# Side-chain swaps in a minibinder against a DUF469 protein

The target is a DUF469 domain-containing protein from Bacteroidales.

Target sequence: MKKRLRKKLHRGEFRELGFSFDAKFKTDTEMQVVEAWLQELASLLNSHSLEMGGGWNSNVCGGFITRERGSVTPEEQDIVRKWFDEHGQNLESITVGELKDAWYGW

Starting binder sequence: QSLKERLEYVREQAAEKNPKIGELFEELVKLLIEKGLEKKLRRIAKYFYHLIKEHPERLEEELKAIIEIVKKTPEGELEKIFNASFPIRFINQ

A model of the two together, with the target as the first chain:
Amino acid sequence: MKKRLRKKLHRGEFRELGFSFDAKFKTDTEMQVVEAWLQELASLLNSHSLEMGGGWNSNVCGGFITRERGSVTPEEQDIVRKWFDEHGQNLESITVGELKDAWYGW
Amino acid sequence: QSLKERLEYVREQAAEKNPKIGELFEELVKLLIEKGLEKKLRRIAKYFYHLIKEHPERLEEELKAIIEIVKKTPEGELEKIFNASFPIRFINQ
């Protein structure tokens, strides 16, 4: 496949892989705890040149973790999984999605 | 460019769910450009494309929520919110 076509179709070196997460906090978790958790997650992501889009209401939050240009690696996904394990004291559940292309995944 | 084409694609995919949702996405894009946050549109497009595919039932609520945050937040504070992540809190309903 030619380089120009790979760029247009976001394949090969032009794929931009990311992954989702969905977190549910324990019912009586305070708002400040959820906010602090999200801020700490954002700091971890920034330290690896990653970003996330997402939202949160009450005790449920979800996000899609990506790199601005380029892909999240399996190693970076594992770093985030480990962070979730280490900082999951107030979580009822956490689901981490598989790596998918941010533009044409699916 | 590529970003403009992507934003239009995401708007079309949102409108296929509900024309109102397509209108909300377009409103969000225009609002962010007006507020000087055009550089954040790439991340927003990726997130809402993910939402269309994985959680379409959340689209309208989340679009309304982020539009309200962008409208109500002073511009200096708005850049801080988008530099780290999306707004921490979508309070709707």
């Amino acid at each position: 496949m030619k380089k120009r076509l790979r760029k247009k179709l976001h394949r090969g070196e032009f794929r931009e892989l990311g992954f989702s997460f969905d977190a549910k906090f324990k019912t009586d978790t305070e708002m400040q705890v959820v906010e602090a958790w999200l801020q700490e997650l954002a700091s971890l992501l920034n330290s690896h040149s990653l970003e996330m889009g997402g939202g949160w209401n009450s005790n449920v939050c979800g996000g899609f973790i990506t790199r601005e240009r380029g892909s999240v690696t399996p190693e970076e996904q594992d770093i985030v999984r480990k962070w979730f394990d280490e900082h999951g004291q107030n979580l009822e559940s956490i689901t981490v999605g598989e790596l998918k292309d941010a533009w044409y995944g699916w | 460019q590529s970003l403009k084409e992507r934003l239009e694609y995401v708007r079309e995919q949102a409108a296929e769910k509900n024309p109102k949702i397509g209108e909300l996405f377009e409103e969000l894009v225009k609002l962010l450009i007006e507020k000087g946050l055009e550089k954040k549109l790439r991340r927003i497009a990726k997130y809402f494309y993910h939402l269309i595919k994985e959680h379409p039932e959340r689209l309208e609520e989340e679009l309304k929520a982020i539009i309200e945050i962008v409208k109500k937040t002073p511009e200096g504070e708005l850049e801080k919110i988008f530099n780290a992540s999306f707004p921490i809190r979508f309070i709707n309903q």

None of these binders has been made or tested, so all structures and binding effects are computed predictions.

## Design 1: R43M and K46R

Together, R43M and K46R in the binder's third helix are predicted to weaken binding. M43 still touches target E51 and also reaches M52 and G53. R46 keeps lysine's salt bridge to target E16, but trades hydrogen bonds to the R67 and E68 backbone for bonding to T66. Either swap could be responsible, and the starting binder remains the parent sequence.

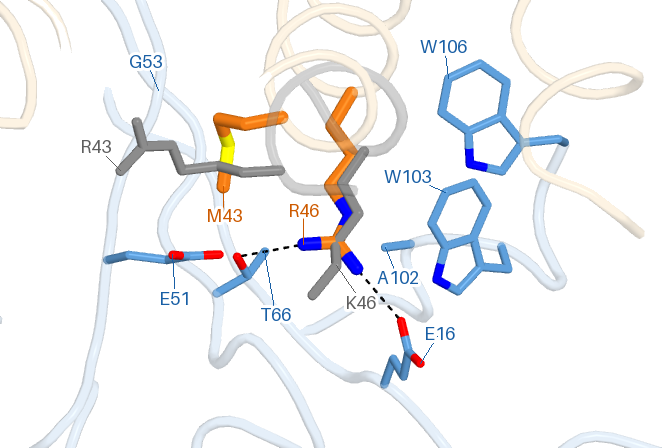
R43M and K46R near target E16, E51, G53 and T66, with old side chains gray, new ones orange and target residues blue. These views use one predicted model apiece and draw its polar contacts as dashes; the text goes by what most predictions agree on, which may be fewer bonds.

## Design 2: N92D

N92D leaves predicted binding about the same. Neither asparagine nor aspartate makes a lasting contact with the target from this binder loop, so the added charge appears to have no partner. The swap is not kept.

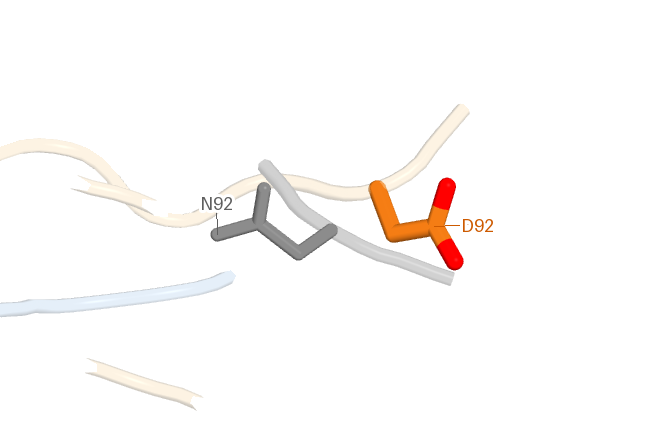
N92D, with no target residue close enough to be drawn.

## Design 3: K46L

With K46L, predicted binding is essentially unchanged. Leucine gives up lysine's salt bridge to target E16 and its hydrogen bonds, resting instead against G53, T66 and W103. Nonpolar packing and a new salt bridge from binder R42 to target E51 may offset the loss. The parent sequence retains lysine.

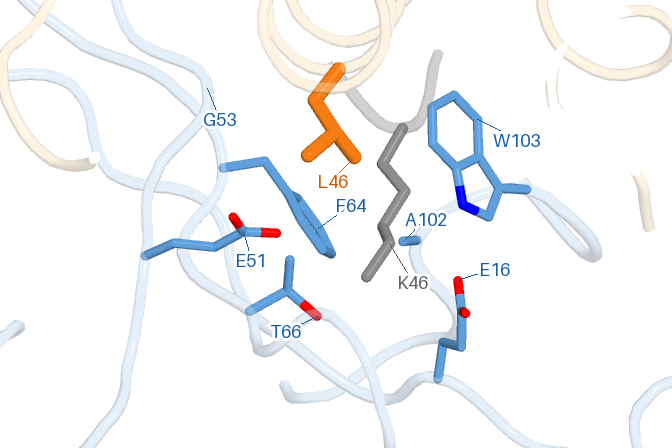
K46L among target E16, G53, T66 and W103.

## Design 4: R89K

R89K, in the binder's strand, is predicted to strengthen binding. Both side chains are positive and both lie against target W56, so the contacts do not explain the gain. K89 enters the parent sequence.

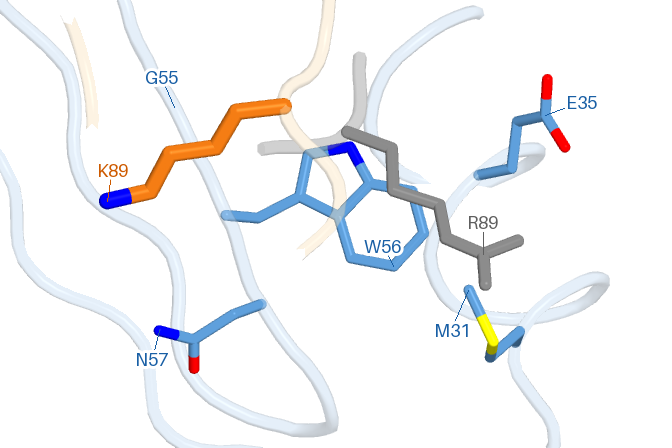
R89K beside target M31, E35 and W56.

## Design 5: K46R

On its own, K46R is predicted to weaken binding greatly. Arginine forms salt bridges with target E16 and E51 and a hydrogen bond to T66, but again loses the bonds to the R67 and E68 backbone. Leucine loses those without penalty, so the trouble may lie in fitting arginine's broad guanidinium group here. K46 stays.

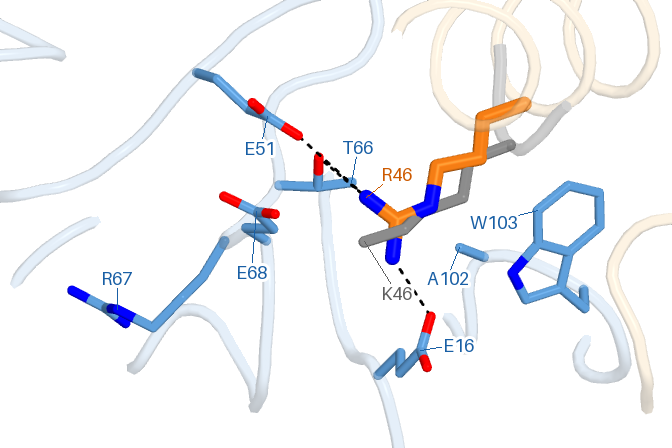
K46R with target E16, E51, T66, R67 and E68.

## Design 6: L32G and K89R

Weaker binding is predicted when L32G accompanies K89R. Binder position 32, in the second helix, has no stable target contact before or after, though glycine generally destabilizes helices. R89 stays against target W56 and adds a salt bridge to E35, yet it undoes the favorable swap of design 4. Both changes may contribute, and neither is kept.

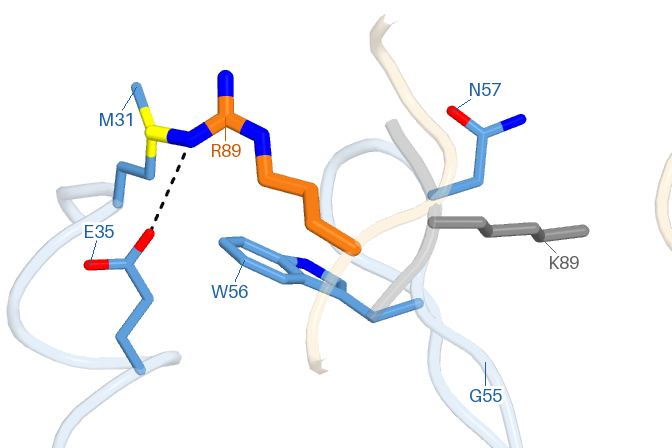
K89R near target E35 and W56.

## Design 7: Y49L

Y49L, in the binder's third helix, is predicted to strengthen binding. Tyrosine touches target W103 and Y104, whereas leucine sits against W103 and W106. Hydrogen bonds also appear from binder R6 to target Y104 and from binder Y47 to the target G55 backbone. A compact nonpolar side chain plausibly suits the tryptophans while leaving Y104 available to R6. L49 is carried forward.

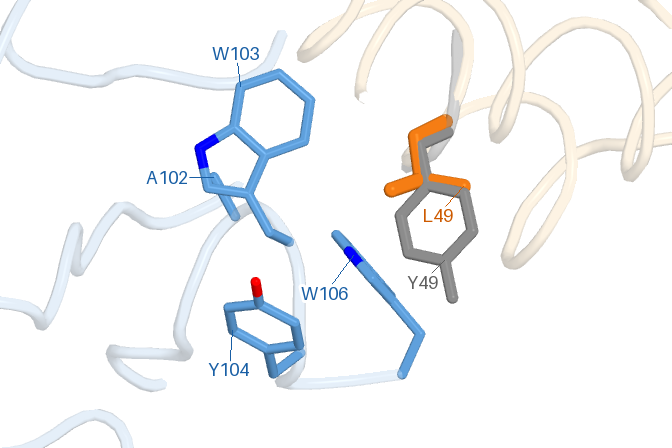
Y49L beside target W103, Y104 and W106.

## Design 8: A45I

The swap A45I is predicted to weaken binding. Either residue touches target W103 from the third helix. With isoleucine, binder R6 loses its hydrogen bond to target Y104, although binder P87 gains contact with target L38. The larger, branched side chain may crowd W103 and disturb its surroundings. Alanine is retained.

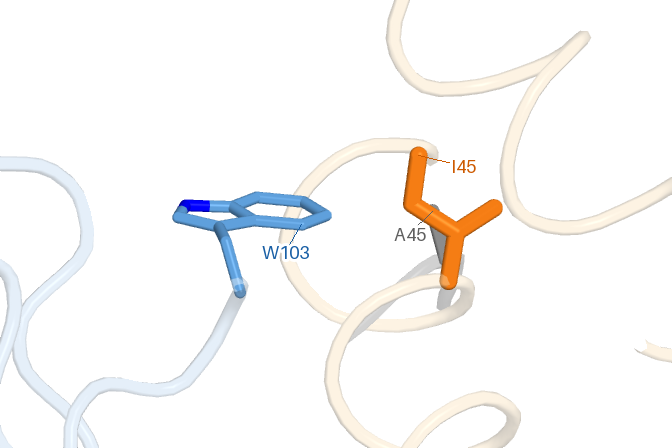
A45I next to target W103.

## Design 9: R42D and H50V

Combining R42D and H50V in the third helix is predicted to weaken binding sharply. R42 forms a salt bridge with target E16, bonds to the E68 backbone and lies against R69 and W103. Aspartate loses all of this and brings a negative charge close to E16. V50 keeps histidine's contacts with target F64 and W106. Charge reversal is a plausible cause, but the swaps are not separated, and both are dropped.

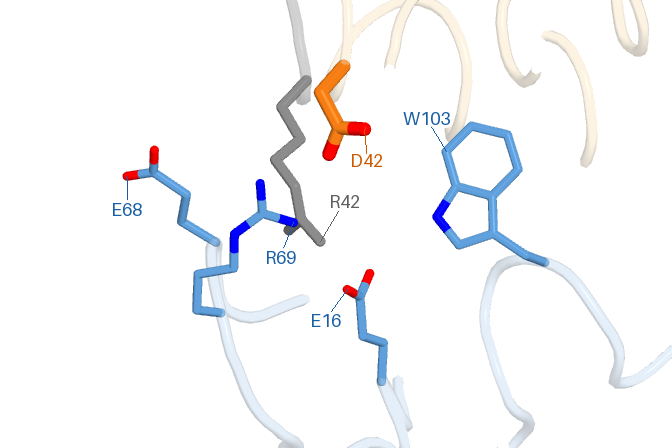
R42D near target E16, E68, R69 and W103.

## Design 10: Y47N

Predicted binding weakens with Y47N. From the third helix, tyrosine covers target G53 and G54 and hydrogen-bonds to the G55 backbone, while asparagine reaches only G53. Glycines leave a strand's backbone exposed, and a broad ring probably covers that surface better than a short amide does. Y47 stays.

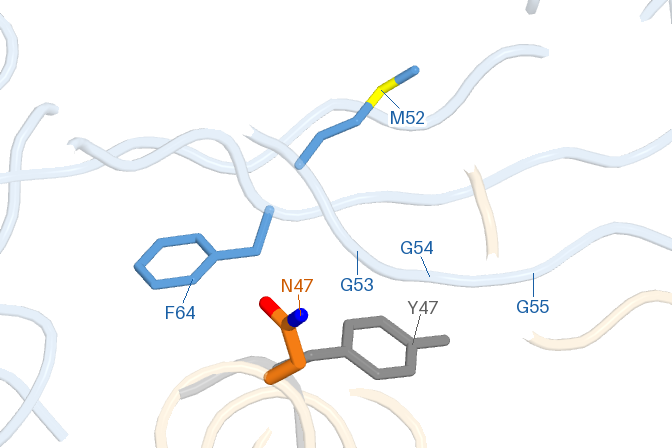
Y47N alongside target G53, G54 and G55.

## Design 11: A45V and L49W

A45V with L49W is predicted to weaken binding by a large margin. V45 touches target W103, as alanine does. W49 adds a hydrogen bond to the W103 backbone but loses leucine's contact with target W106, and binder R6 no longer bonds to target Y104. The combined bulk may be too much around W103, though each swap's share is unknown. Neither is adopted.

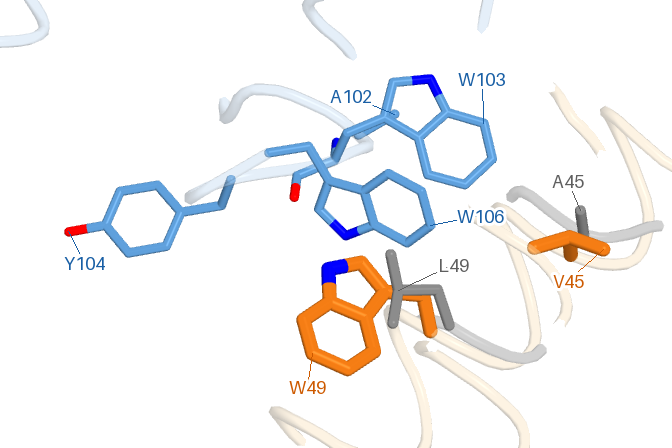
A45V and L49W near target W103, Y104 and W106.

## Design 12: I88N

I88N makes little difference to predicted binding. In the binder's strand, isoleucine only grazes target G54, G55 and W56, and asparagine only grazes W56. Binder F86 meanwhile exchanges contact with target G53 for G55. Little seems to depend on this side chain, and the parent sequence keeps I88.

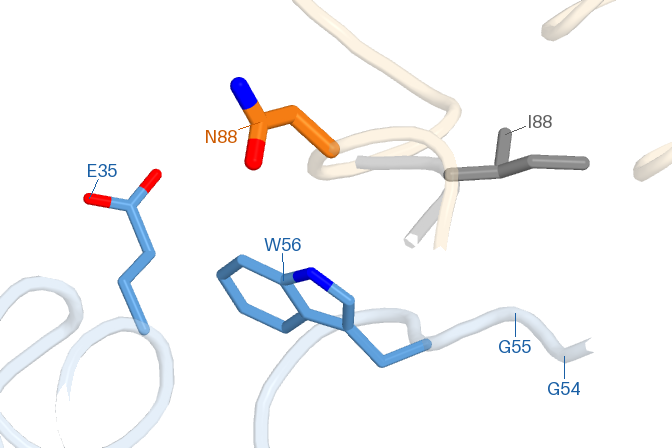
I88N beside target G54, G55 and W56.

## Design 13: R6A

R6A, in the binder's first helix, is predicted to weaken binding. Arginine lies against target W103 and Y104 and hydrogen-bonds to Y104, whereas alanine retains only the W103 contact. A methyl group has neither the reach nor the polar tip to engage Y104, which likely explains the loss. R6 is retained.

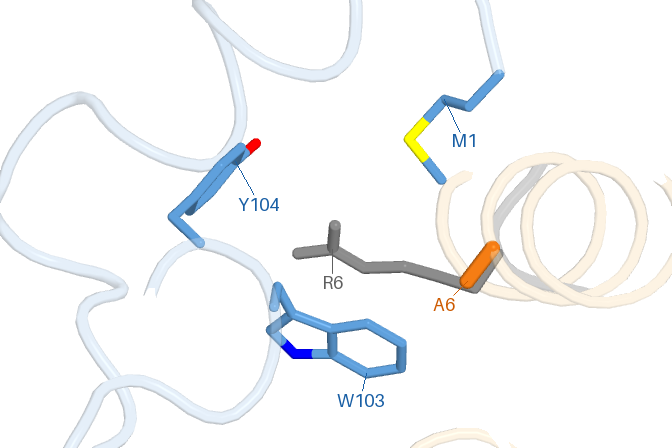
R6A near target W103 and Y104.

## Design 14: K46I

K46I is predicted to weaken binding. Isoleucine touches target F64, A102 and W103 but loses lysine's links to E16, E51 and the R67 and E68 backbone. The binder shifts on the target, and its R6 and R42 lose their hydrogen bonds to target Y104 and E68, respectively. Since leucine is tolerated in an earlier parent sequence, branching close to the helix backbone may matter more than lost charge. Lysine remains.

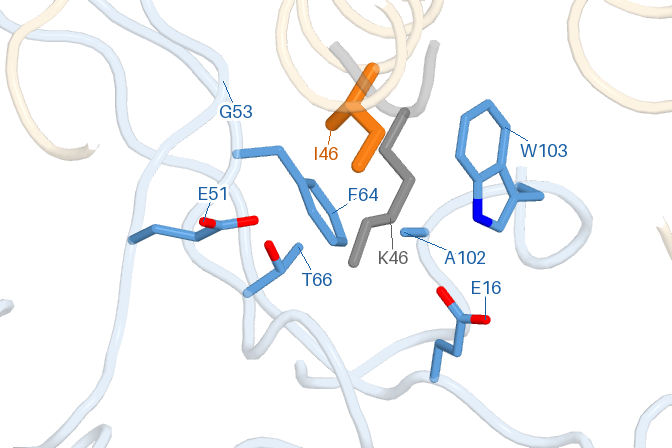
K46I among target E16, E51, F64, A102 and W103.

## Design 15: Q1L

Predicted binding holds steady with Q1L. At the binder's N-terminus, glutamine hydrogen-bonds to target Y104, while leucine merely brushes it. Binder Y47 also loses its bond to the target G55 backbone, suggesting that these particular bonds contribute little. Q1 stays.

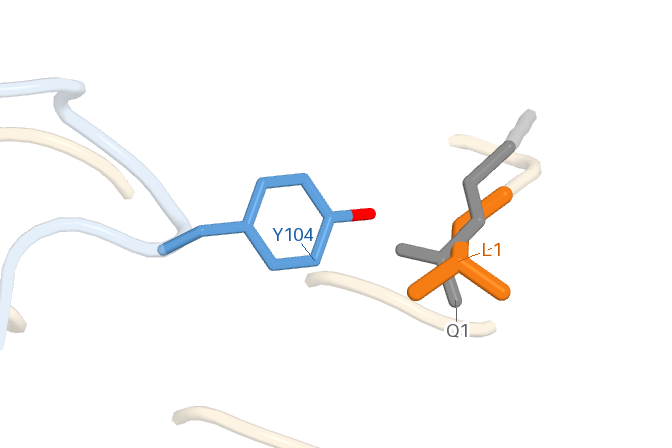
Q1L next to target Y104.

## Design 16: H55R and F90Y

The loop swaps H55R and F90Y are together predicted to strengthen binding. Histidine scarcely reaches target D22, but the longer, positive arginine forms a salt bridge with it. Where F90 touches target G55, Y90 extends across G55, W56 and N57 and makes a backbone hydrogen bond with W56. Binder F86 loses contact with target G53. Either swap could supply the gain, and both join the parent sequence.

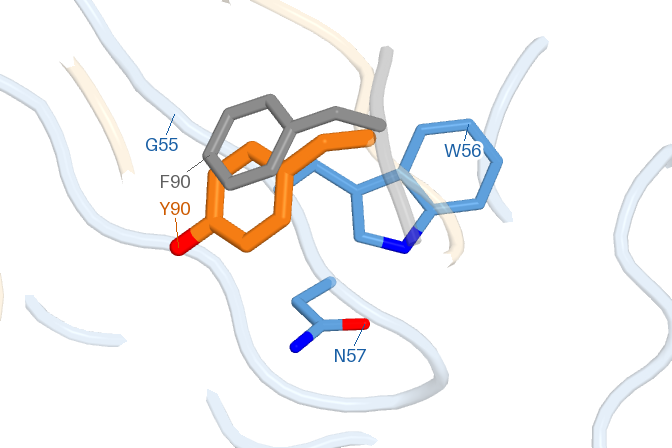
F90Y alongside target G55, W56 and N57.

## Design 17: L49Q and Y90I

Pairing L49Q with Y90I is predicted to weaken binding. Q49 bonds to the target W103 backbone but gives up W106. I90 keeps the backbone bond to target W56 while losing tyrosine's packing along G55 to N57. Hydrogen bonds from binder R6 to target Y104 and binder I88 to target W56 also disappear. Poorer packing at either site could account for the result, and neither swap is kept.

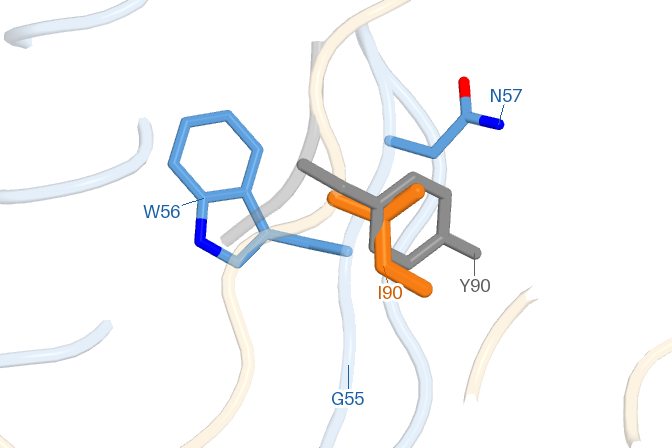
Y90I near target G55, W56 and N57.

## Design 18: P87V and N92D

P87V with N92D is predicted to strengthen binding. In the binder's strand, valine keeps proline's contact with target L38 and adds G54 and G55. Neighboring binder F86 gains a backbone hydrogen bond with target M52, and binder R43 a salt bridge with target E51. Valine generally suits strands better than proline, and N92D alone is neutral in design 2, which points toward P87V. However, D92 now makes a backbone hydrogen bond to target N57, which N92 hardly touches, so it may help too. Both swaps are kept.

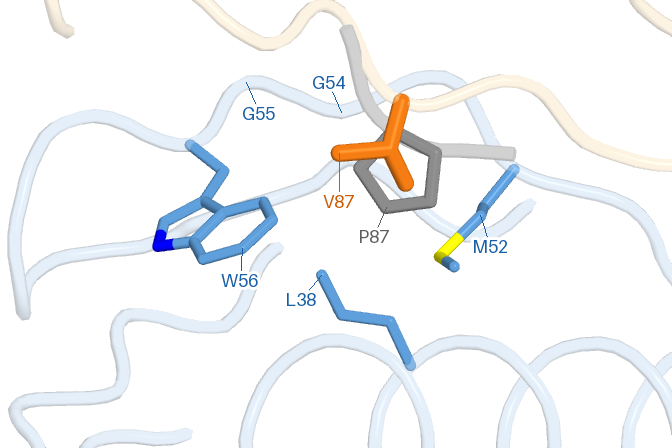
P87V among target L38, M52, G54 and G55.

## The final design

Design 18 is the best overall and is predicted to bind far more strongly than the starting binder. It carries Y49L, H55R, P87V, R89K, F90Y and N92D.

Final binder sequence: QSLKERLEYVREQAAEKNPKIGELFEELVKLLIEKGLEKKLRRIAKYFLHLIKERPERLEEELKAIIEIVKKTPEGELEKIFNASFVIKYIDQ

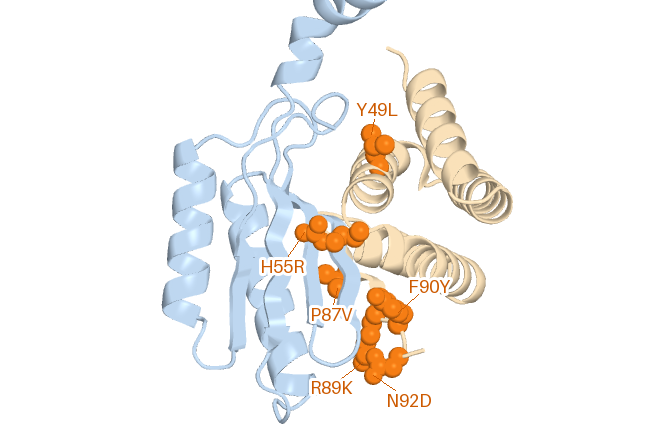
The whole final complex, with the target pale blue, the binder pale orange and side chains that differ from the start as orange spheres.

## What this target wants from a binder

Around target W103, Y104 and W106, the predictions favor a close fit: a small alanine at binder position 45, a compact nonpolar leucine at 49 and a long arginine at 6 to reach Y104. Added bulk at 45 is disfavored, as is tyrosine at 49. Tryptophan and glutamine at 49 also look doubtful, though each appears only in a paired swap.

Near target E16, the predictions favor binder R42 and K46. A negative charge at 42 is probably best avoided, while position 46 tolerates leucine but disfavors arginine and isoleucine. Binder R55 and R58 supply positive partners for target D22, and a broad ring at binder 47 is preferred over a short amide against target G53 and G54.

The binder's strand pairs its backbone with target M52, G54 and W56. Here the predictions favor a design with strand-friendly valine at 87, lysine at 89 and aromatic tyrosine just beyond at 90. In the final model, K89 touches target M31 and W56 and forms a salt bridge with E35. Binder positions 1, 88 and 92 tolerate the single swaps tried. Throughout, an extra salt bridge or hydrogen bond does not guarantee stronger predicted binding, and the shape of the side chain appears to matter as well.